Biochemist: The target is the HmuY protein from Sphingobacterium, possibly a single domain of it, and the starting design is a 64-residue minibinder.

Target: MKNQQMIFFFLLLFGCMASGCSKDSPTPAPPAIGKEQYVRDLNNGTSVTGRPEGNAAPIYFSLQENKVMQKDDNWDIAFSGLANTQIISNSKANVWMEVLNSPYDKSHSKPSLPFNQSTSGNVAYGEQGWYIYDVLTHVISPVKGKTIFVKTGNNRVFKIMMVSIYQGAPEFPTKEDPVTFLHFKYQELFS

Starting binder: MTELERRILKKARKKLPDVTVSRLINLFPADDDDDDDDDDDREYLIEVEVTHKDGTSEIETLVV

The two are predicted to dock like this:
Amino acid sequence: MKNQQMIFFFLLLFGCMASGCSKDSPTPAPPAIGKEQYVRDLNNGTSVTGRPEGNAAPIYFSLQENKVMQKDDNWDIAFSGLANTQIISNSKANVWMEVLNSPYDKSHSKPSLPFNQSTSGNVAYGEQGWYIYDVLTHVISPVKGKTIFVKTGNNRVFKIMMVSIYQGAPEFPTKEDPVTFLHFKYQELFS
Amino acid sequence: MTELERRILKKARKKLPDVTVSRLINLFPADDDDDDDDDDDREYLIEVEVTHKDGTSEIETLVV
Repeated sequence: MKNQQMIFFFLLLFGCMASGCSKDSPTPAPPAIGKEQYVRDLNNGTSVTGRPEGNAAPIYFSLQENKVMQKDDNWDIAFSGLANTQIISNSKANVWMEVLNSPYDKSHSKPSLPFNQSTSGNVAYGEQGWYIYDVLTHVISPVKGKTIFVKTGNNRVFKIMMVSIYQGAPEFPTKEDPVTFLHFKYQELFS
Repeated sequence: MTELERRILKKARKKLPDVTVSRLINLFPADDDDDDDDDDDREYLIEVEVTHKDGTSEIETLVV
């Protein structure tokens, strides 16, 4: 299956033309942002209607390969804990993770210093995490205006936005919708 | 910190007196439906970061 094509692919019809081959600029500046990936309905564990009954089976994911990995593979992040809502960076592979107050659609460049010194691979609930809990509806939803940034051991940087934990990512989920179904978008940041 | 988070952590510390409870990691409702429960009496399924006396840390799952 073909991945979503980036407008920046070398030798593609879009950006491969030497239309920008002015004599001064040897190449256009590298694109600041890679193509967006959208992972939908990612589930590798208990499918339970309503509340989680315990820890779901973890999911190990390679942002670099855009695919699920085995635990012993070179994965970047894992989803674990209750309803697989805890995001863990692969510290053994020197993967770092930070949640910043920067809207996903406005995050066009690599974050600076605190990103490189993140000490936690545990991103889940609340102000230090990615989701909120609504006490009136008992629905879990992503924190608006925040973005998860991941720096891999080989210094690739990705921005991630969680979309939903509910099967099918309904626009108006209820506490009765099945959980442990992850939906998220991500893009590589090149500069 | 929200008032809900403060109340949840207070309950968690009462249930886990032999460790230091440092932060709330995951928060889910613990009820299997919402029939008669008052919001003030609602139980929560949580994960918390705890530190043992030997300095090691782990994640503990409990209902509060």

How does the binder sit?

Structural biologist: Its first strand runs along the target. Binder I25 pairs backbone to backbone with target Y125, N26 hydrogen-bonds to T85 and Y131, L27 lies against Y125 and Y133, and F28 nestles among P52, L82, A83, T85 and I140. From the binder's helix, L4 meets target Y133 and V135, while E5 hydrogen-bonds to Y125. The second strand rests on target L82 and Y133. All structures and binding outcomes here are computed, with no measurements behind them.

Biochemist: Taking that design as the template, would N26R/P29Y strengthen the binder's grip?

Structural biologist: No, the predicted grip is far weaker. In the template, N26 hydrogen-bonds to target T85 and Y131, and P29 leans on Y133, both from the first strand. The variant cannot be placed reliably. Long arginine may not fit the asparagine's site, or losing proline may loosen the backbone, but the effects cannot be separated.

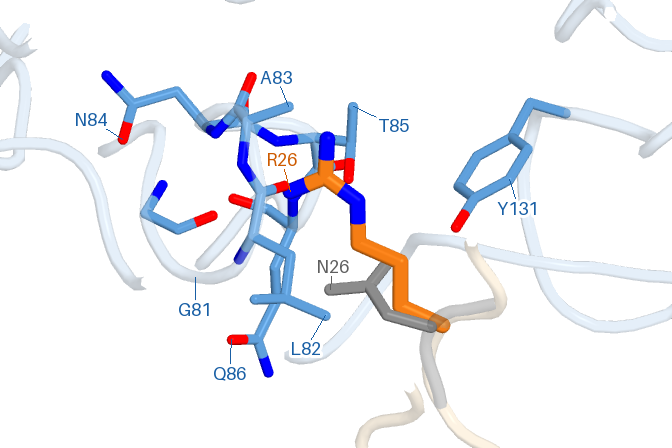
N26R near target T85 and Y131, with the variant overlaid on the template's pose; close-ups show old side chains gray, new ones orange and target residues blue. Here and below, any dashes link polar atoms that lie close in one sampled model; some don't hold up in repeat predictions, and the text doesn't count them.

Biochemist: Does the E5T/L27Y variant enhance binding?

Structural biologist: No, it sharply reduces predicted binding, and again the pose is uncertain. Threonine may be too short to replace E5's hydrogen bond to target Y125, while tyrosine could crowd the space L27 fills beside Y125 and Y133. Either might be responsible.

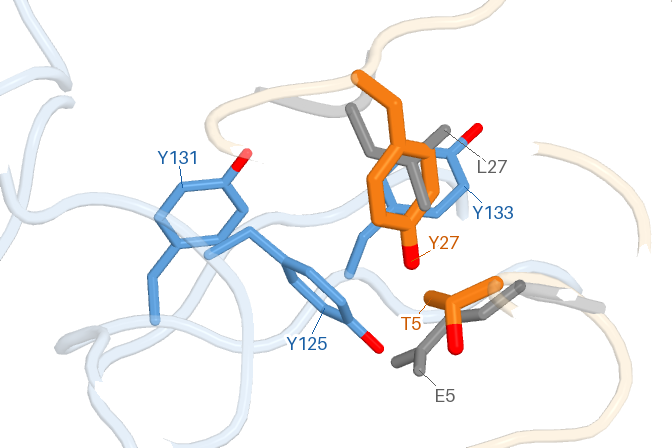
E5T and L27Y with target Y125, Y131 and Y133.

Biochemist: What's the effect of N26F alone?

Structural biologist: Neutral, as predicted. The hydrogen bonds to target T85 and Y131 give way to a ring resting on L82 and A83. Binder L27 also loses its backbone bond to Y131, and F28 its contact with A83. Hydrophobic packing seems to repay roughly what is lost.

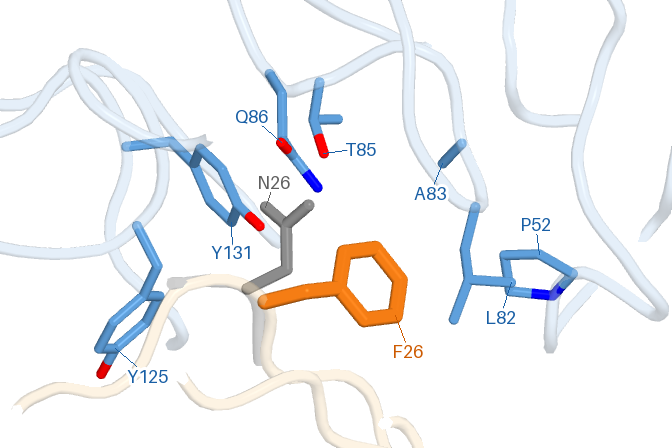
N26F among target L82, A83, T85 and Y131.

Biochemist: In what direction, if any, would E5D/L27I move binding?

Structural biologist: Upward, in the prediction, so this becomes the template. D5 still hydrogen-bonds to target Y125 and lies against it. I27 keeps leucine's contacts with Y125 and Y133, and the backbone bond to Y131. Unchanged contacts don't explain the gain. Beta-branched isoleucine suits strands, and aspartate has less flexibility to lose on binding, but neither can claim the credit alone.

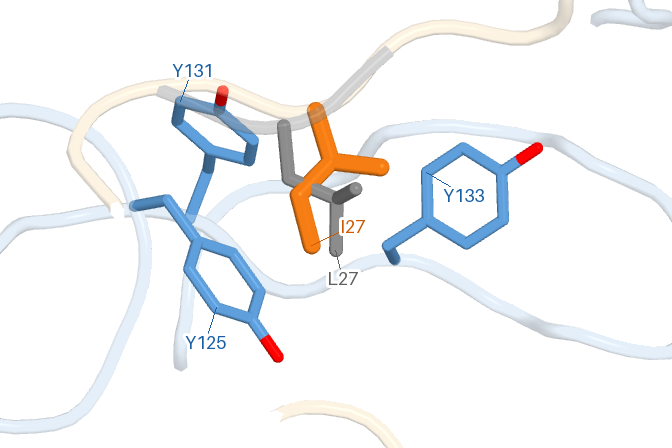
L27I beside target Y125, Y131 and Y133.

Biochemist: Would I27R/E49H tighten the hold?

Structural biologist: No, the modelled hold is much weaker, with no dependable pose. E49, on the second strand, only grazes target S120, whereas I27 is tucked against Y125 and Y133. I suspect a long, charged side chain fits that aromatic patch poorly, although E49H may contribute.

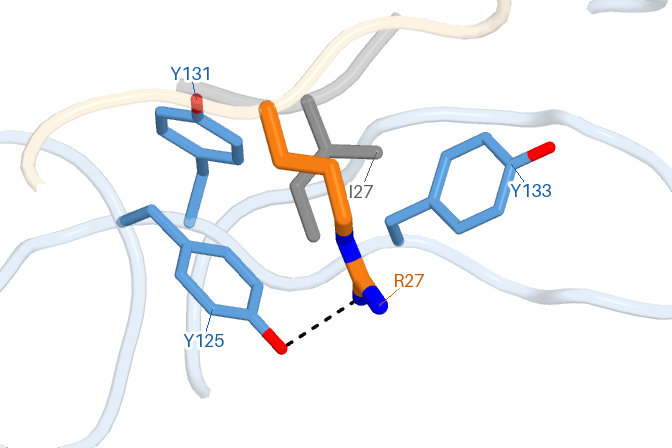
I27R with target Y125, Y131 and Y133.

Biochemist: Does L4F/L45E improve binding?

Structural biologist: No, predicted binding is essentially unaltered. In this template L4 touches only target V135, and phenylalanine reaches Y133 too. On the second strand, E45 keeps leucine's contact with L82 but exchanges P52 for a salt bridge with R51. Meanwhile binder F28 leaves L82 and T85 and picks up V179. The gains and losses may cancel.

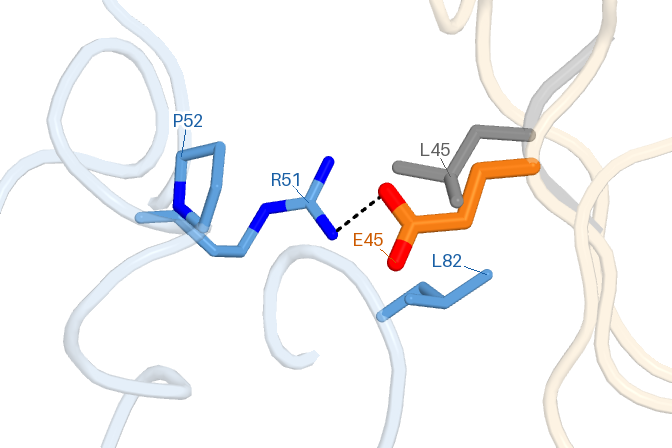
L45E near target R51, P52 and L82.

Biochemist: And the effect of F28L/D31G?

Structural biologist: Computed to be neutral. The smaller L28 keeps target L82, A83 and I140 but lets go of P52 and T85. In the binder's loop, glycine gives up D31's salt bridge with target R51 and merely brushes G50. Apparently neither the full ring nor that charge pair is essential.

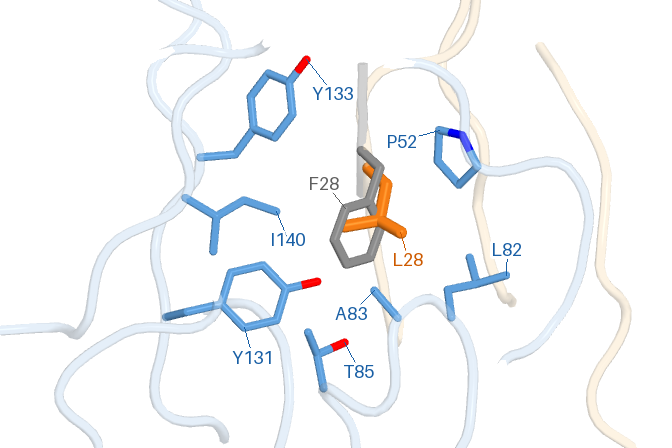
F28L among target P52, L82, A83, T85 and I140.

Biochemist: Which way would D5F/N26F move binding?

Structural biologist: Steeply downward, by prediction. F5 spreads over target Y125, Y133 and V135 without aspartate's hydrogen bond, and F26 replaces its polar links with packing against L82, A83, T85, Y131 and I140. The binder shifts: L24 and I27 come off Y125, I25's backbone switches from Y125 to Y131, and D34 approaches the target's like-charged E176. Since N26F alone is neutral on the starting design, suspicion falls on D5F or the combination. Extra hydrophobic contact seems a poor trade for the original strand pairing.

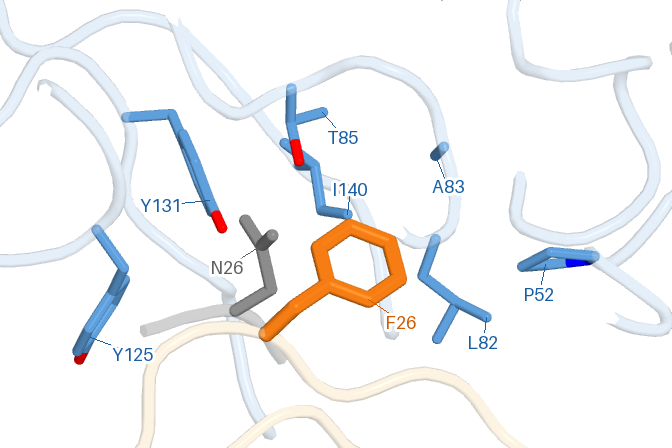
N26F with target L82, A83, T85, Y131 and I140.

Biochemist: Would L4R/I59S strengthen the grip?

Structural biologist: No, it is expected to weaken it. R4 stays against target V135 and adds a hydrogen bond to Y125. On the third strand, serine loses I59's faint contact with Q86 and S120, and binder F28 slips off T85. Charge beside V135 may be costly, or serine may support the strand less well. Either way, a new hydrogen bond does not guarantee a gain.

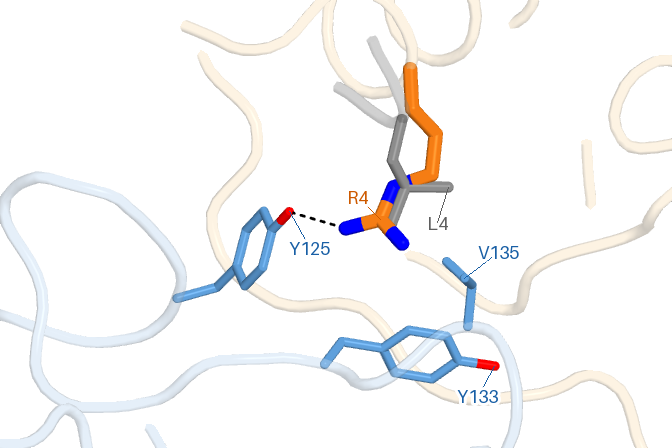
L4R beside target Y125, Y133 and V135.

Biochemist: Does the R42Y variant enhance binding?

Structural biologist: Yes, it enhances predicted binding and becomes the template. R42, in the binder's loop, hydrogen-bonds to target H138 in the starting design but has no lasting contact after E5D/L27I. Tyrosine settles against H138. Elsewhere, binder L4 regains Y133, A30 regains a backbone bond to R51, and D34 forms a salt bridge with K175. This single substitution earns the credit, plausibly because a ring against histidine steadies the loop better than a flexible arginine.

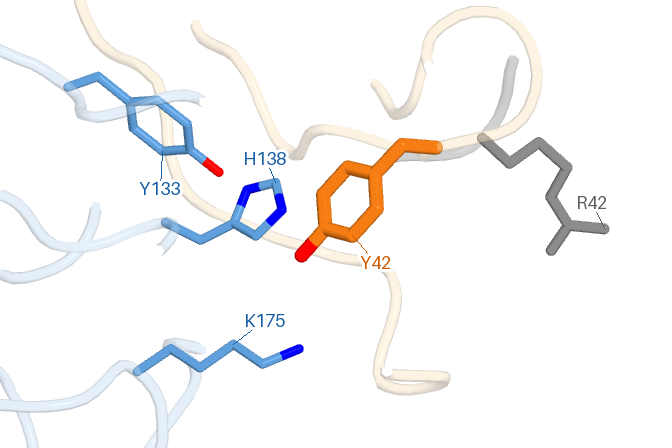
R42Y with target Y133, H138 and K175.

Biochemist: What does I25M/D31N do?

Structural biologist: Little, according to the prediction. M25 adds contact with target G121 and preserves the pairing with Y125, which uses backbone atoms. Position 31 has no persistent contact in this template, whether aspartate or asparagine. Binder L4 loses Y133, perhaps offsetting anything methionine adds.

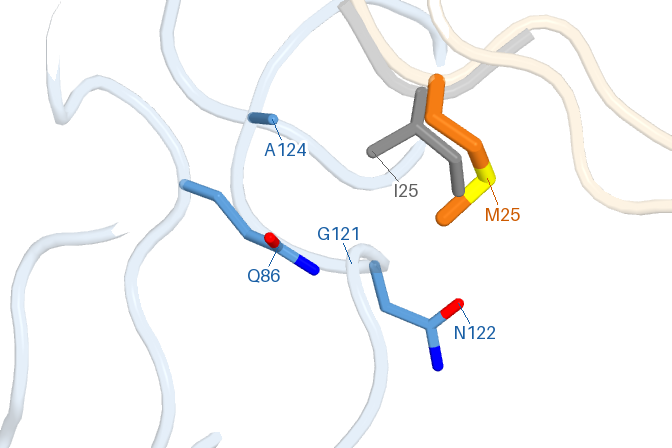
I25M near target Q86, G121, N122 and A124.

Biochemist: Where would I46Y take binding?

Structural biologist: Far downward, in the model. This second-strand position only skims target L82 before and after, and binder V63 gains contact with R51, so the contacts don't account for the drop. A bulky tyrosine might disturb the binder's own fold, but that is conjecture.

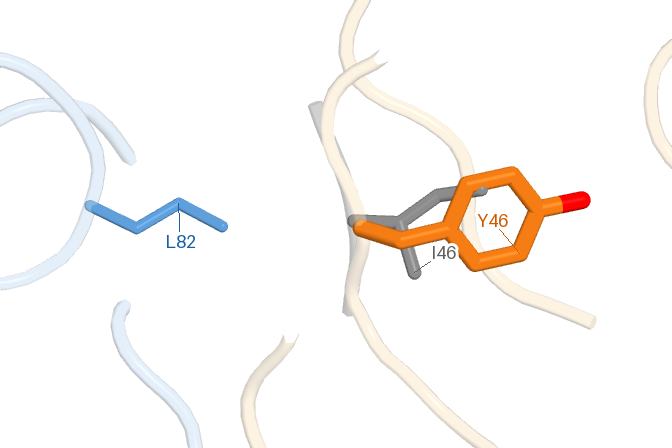
I46Y near target L82.

Biochemist: Would L4V give a firmer grip?

Structural biologist: No, predicted binding stays roughly where it is. The shorter valine keeps target V135 but no longer reaches Y133, and binder A30 loses its backbone bond to R51. This helix position appears to tolerate hydrophobic side chains of different sizes.

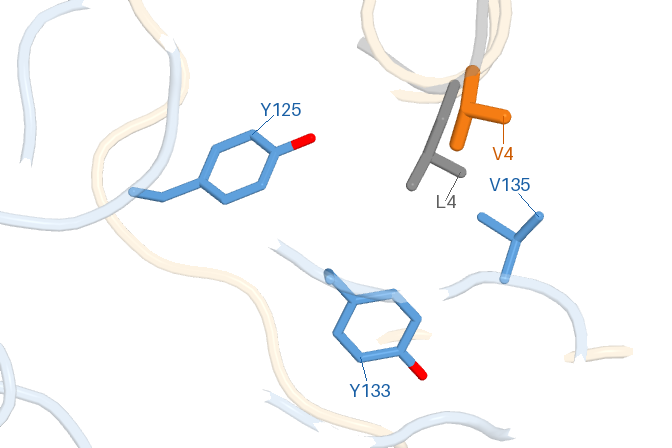
L4V with target Y125, Y133 and V135.

Biochemist: Does I8V/I25V enhance binding?

Structural biologist: Yes, computed binding improves, and both substitutions join the template. Position 8, in the helix, makes no stable target contact with either residue, and V25 keeps the backbone pairing with target Y125. The contacts offer no explanation. Trimming a methyl group at each site might help the helix or strand settle, but I cannot say which matters.

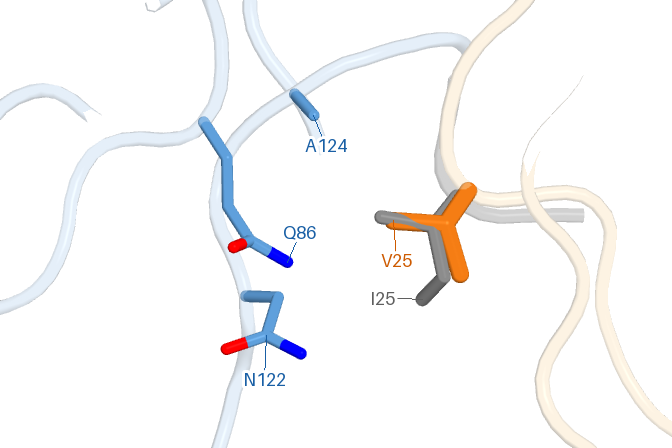
I25V near target Q86, N122 and A124.

Biochemist: What's the effect of F28L/L45A?

Structural biologist: Neutral, in the prediction. L28 again holds target L82, A83 and I140 while giving up P52 and T85. Alanine at 45 loses P52 and scarcely reaches L82. Shrinking both is tolerated, which suggests this patch need not be completely covered.

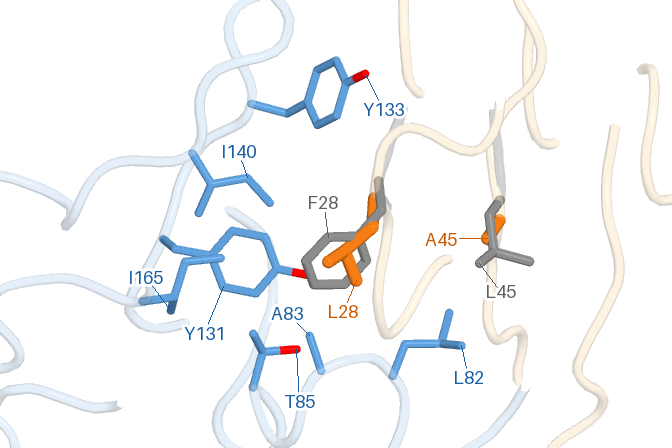
F28L and L45A with target L82, A83, T85 and I140.

Biochemist: In what direction would D5F/F28I move binding?

Structural biologist: Sharply downward, as modelled. F5 lies against target Y125 but cannot make aspartate's hydrogen bond, and binder A30 loses its bond to R51. I28 retains L82, A83 and I140, just as the tolerated leucine does. That points toward D5F, which appears in both this variant and D5F/N26F, though it is never tested alone and isoleucine's shape could also matter.

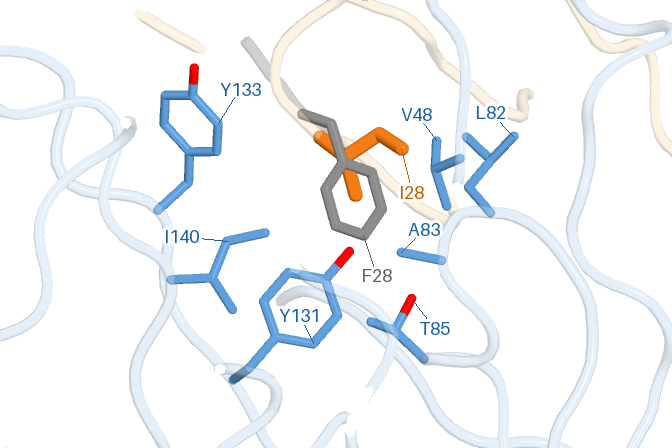
F28I among target L82, A83, T85 and I140.

Biochemist: Which design comes out best overall?

Structural biologist: The one carrying E5D/I8V/I25V/L27I/R42Y. It is predicted to bind far better than the starting design, with a confidently modelled interface.

Final binder: MTELDRRVLKKARKKLPDVTVSRLVNIFPADDDDDDDDDDDYEYLIEVEVTHKDGTSEIETLVV

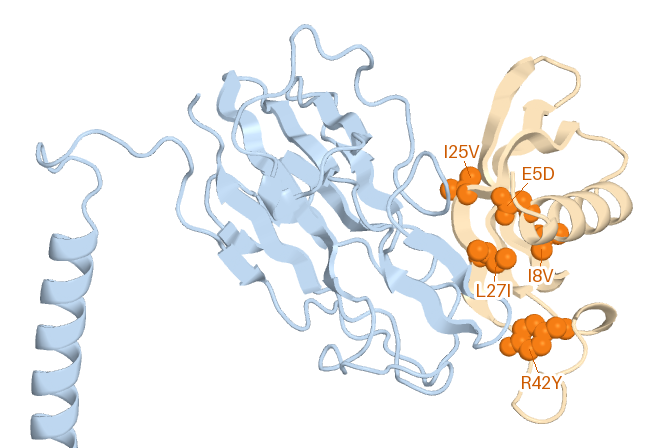
The final complex, with the target pale blue, the binder pale orange and side chains that differ from the start as orange spheres.

Biochemist: So what does this target want from a binder?

Structural biologist: The predictions favor a first strand held against target Y125 and Y131 through the backbones of binder positions 25 and 27. Valine suits 25, and a compact aliphatic residue such as isoleucine suits 27, beside Y125 and Y133. They also favor an acidic hydrogen-bond partner for Y125 at binder position 5, and tyrosine at 42 against target H138.

There is more latitude elsewhere. Binder position 26 accepts asparagine or phenylalanine, 28 takes phenylalanine or leucine against target L82, A83 and I140, and 4 takes various hydrophobic residues beside V135. Positions 31 and 45 are forgiving.

The predictions argue against tyrosine at binder position 46. More tentatively, because these come only in pairs, avoid phenylalanine or threonine at 5, arginine or tyrosine at 27, and the combinations N26R/P29Y and L4R/I59S. Above all, they disfavor added contact that comes at the expense of the strand's pairing with target Y125.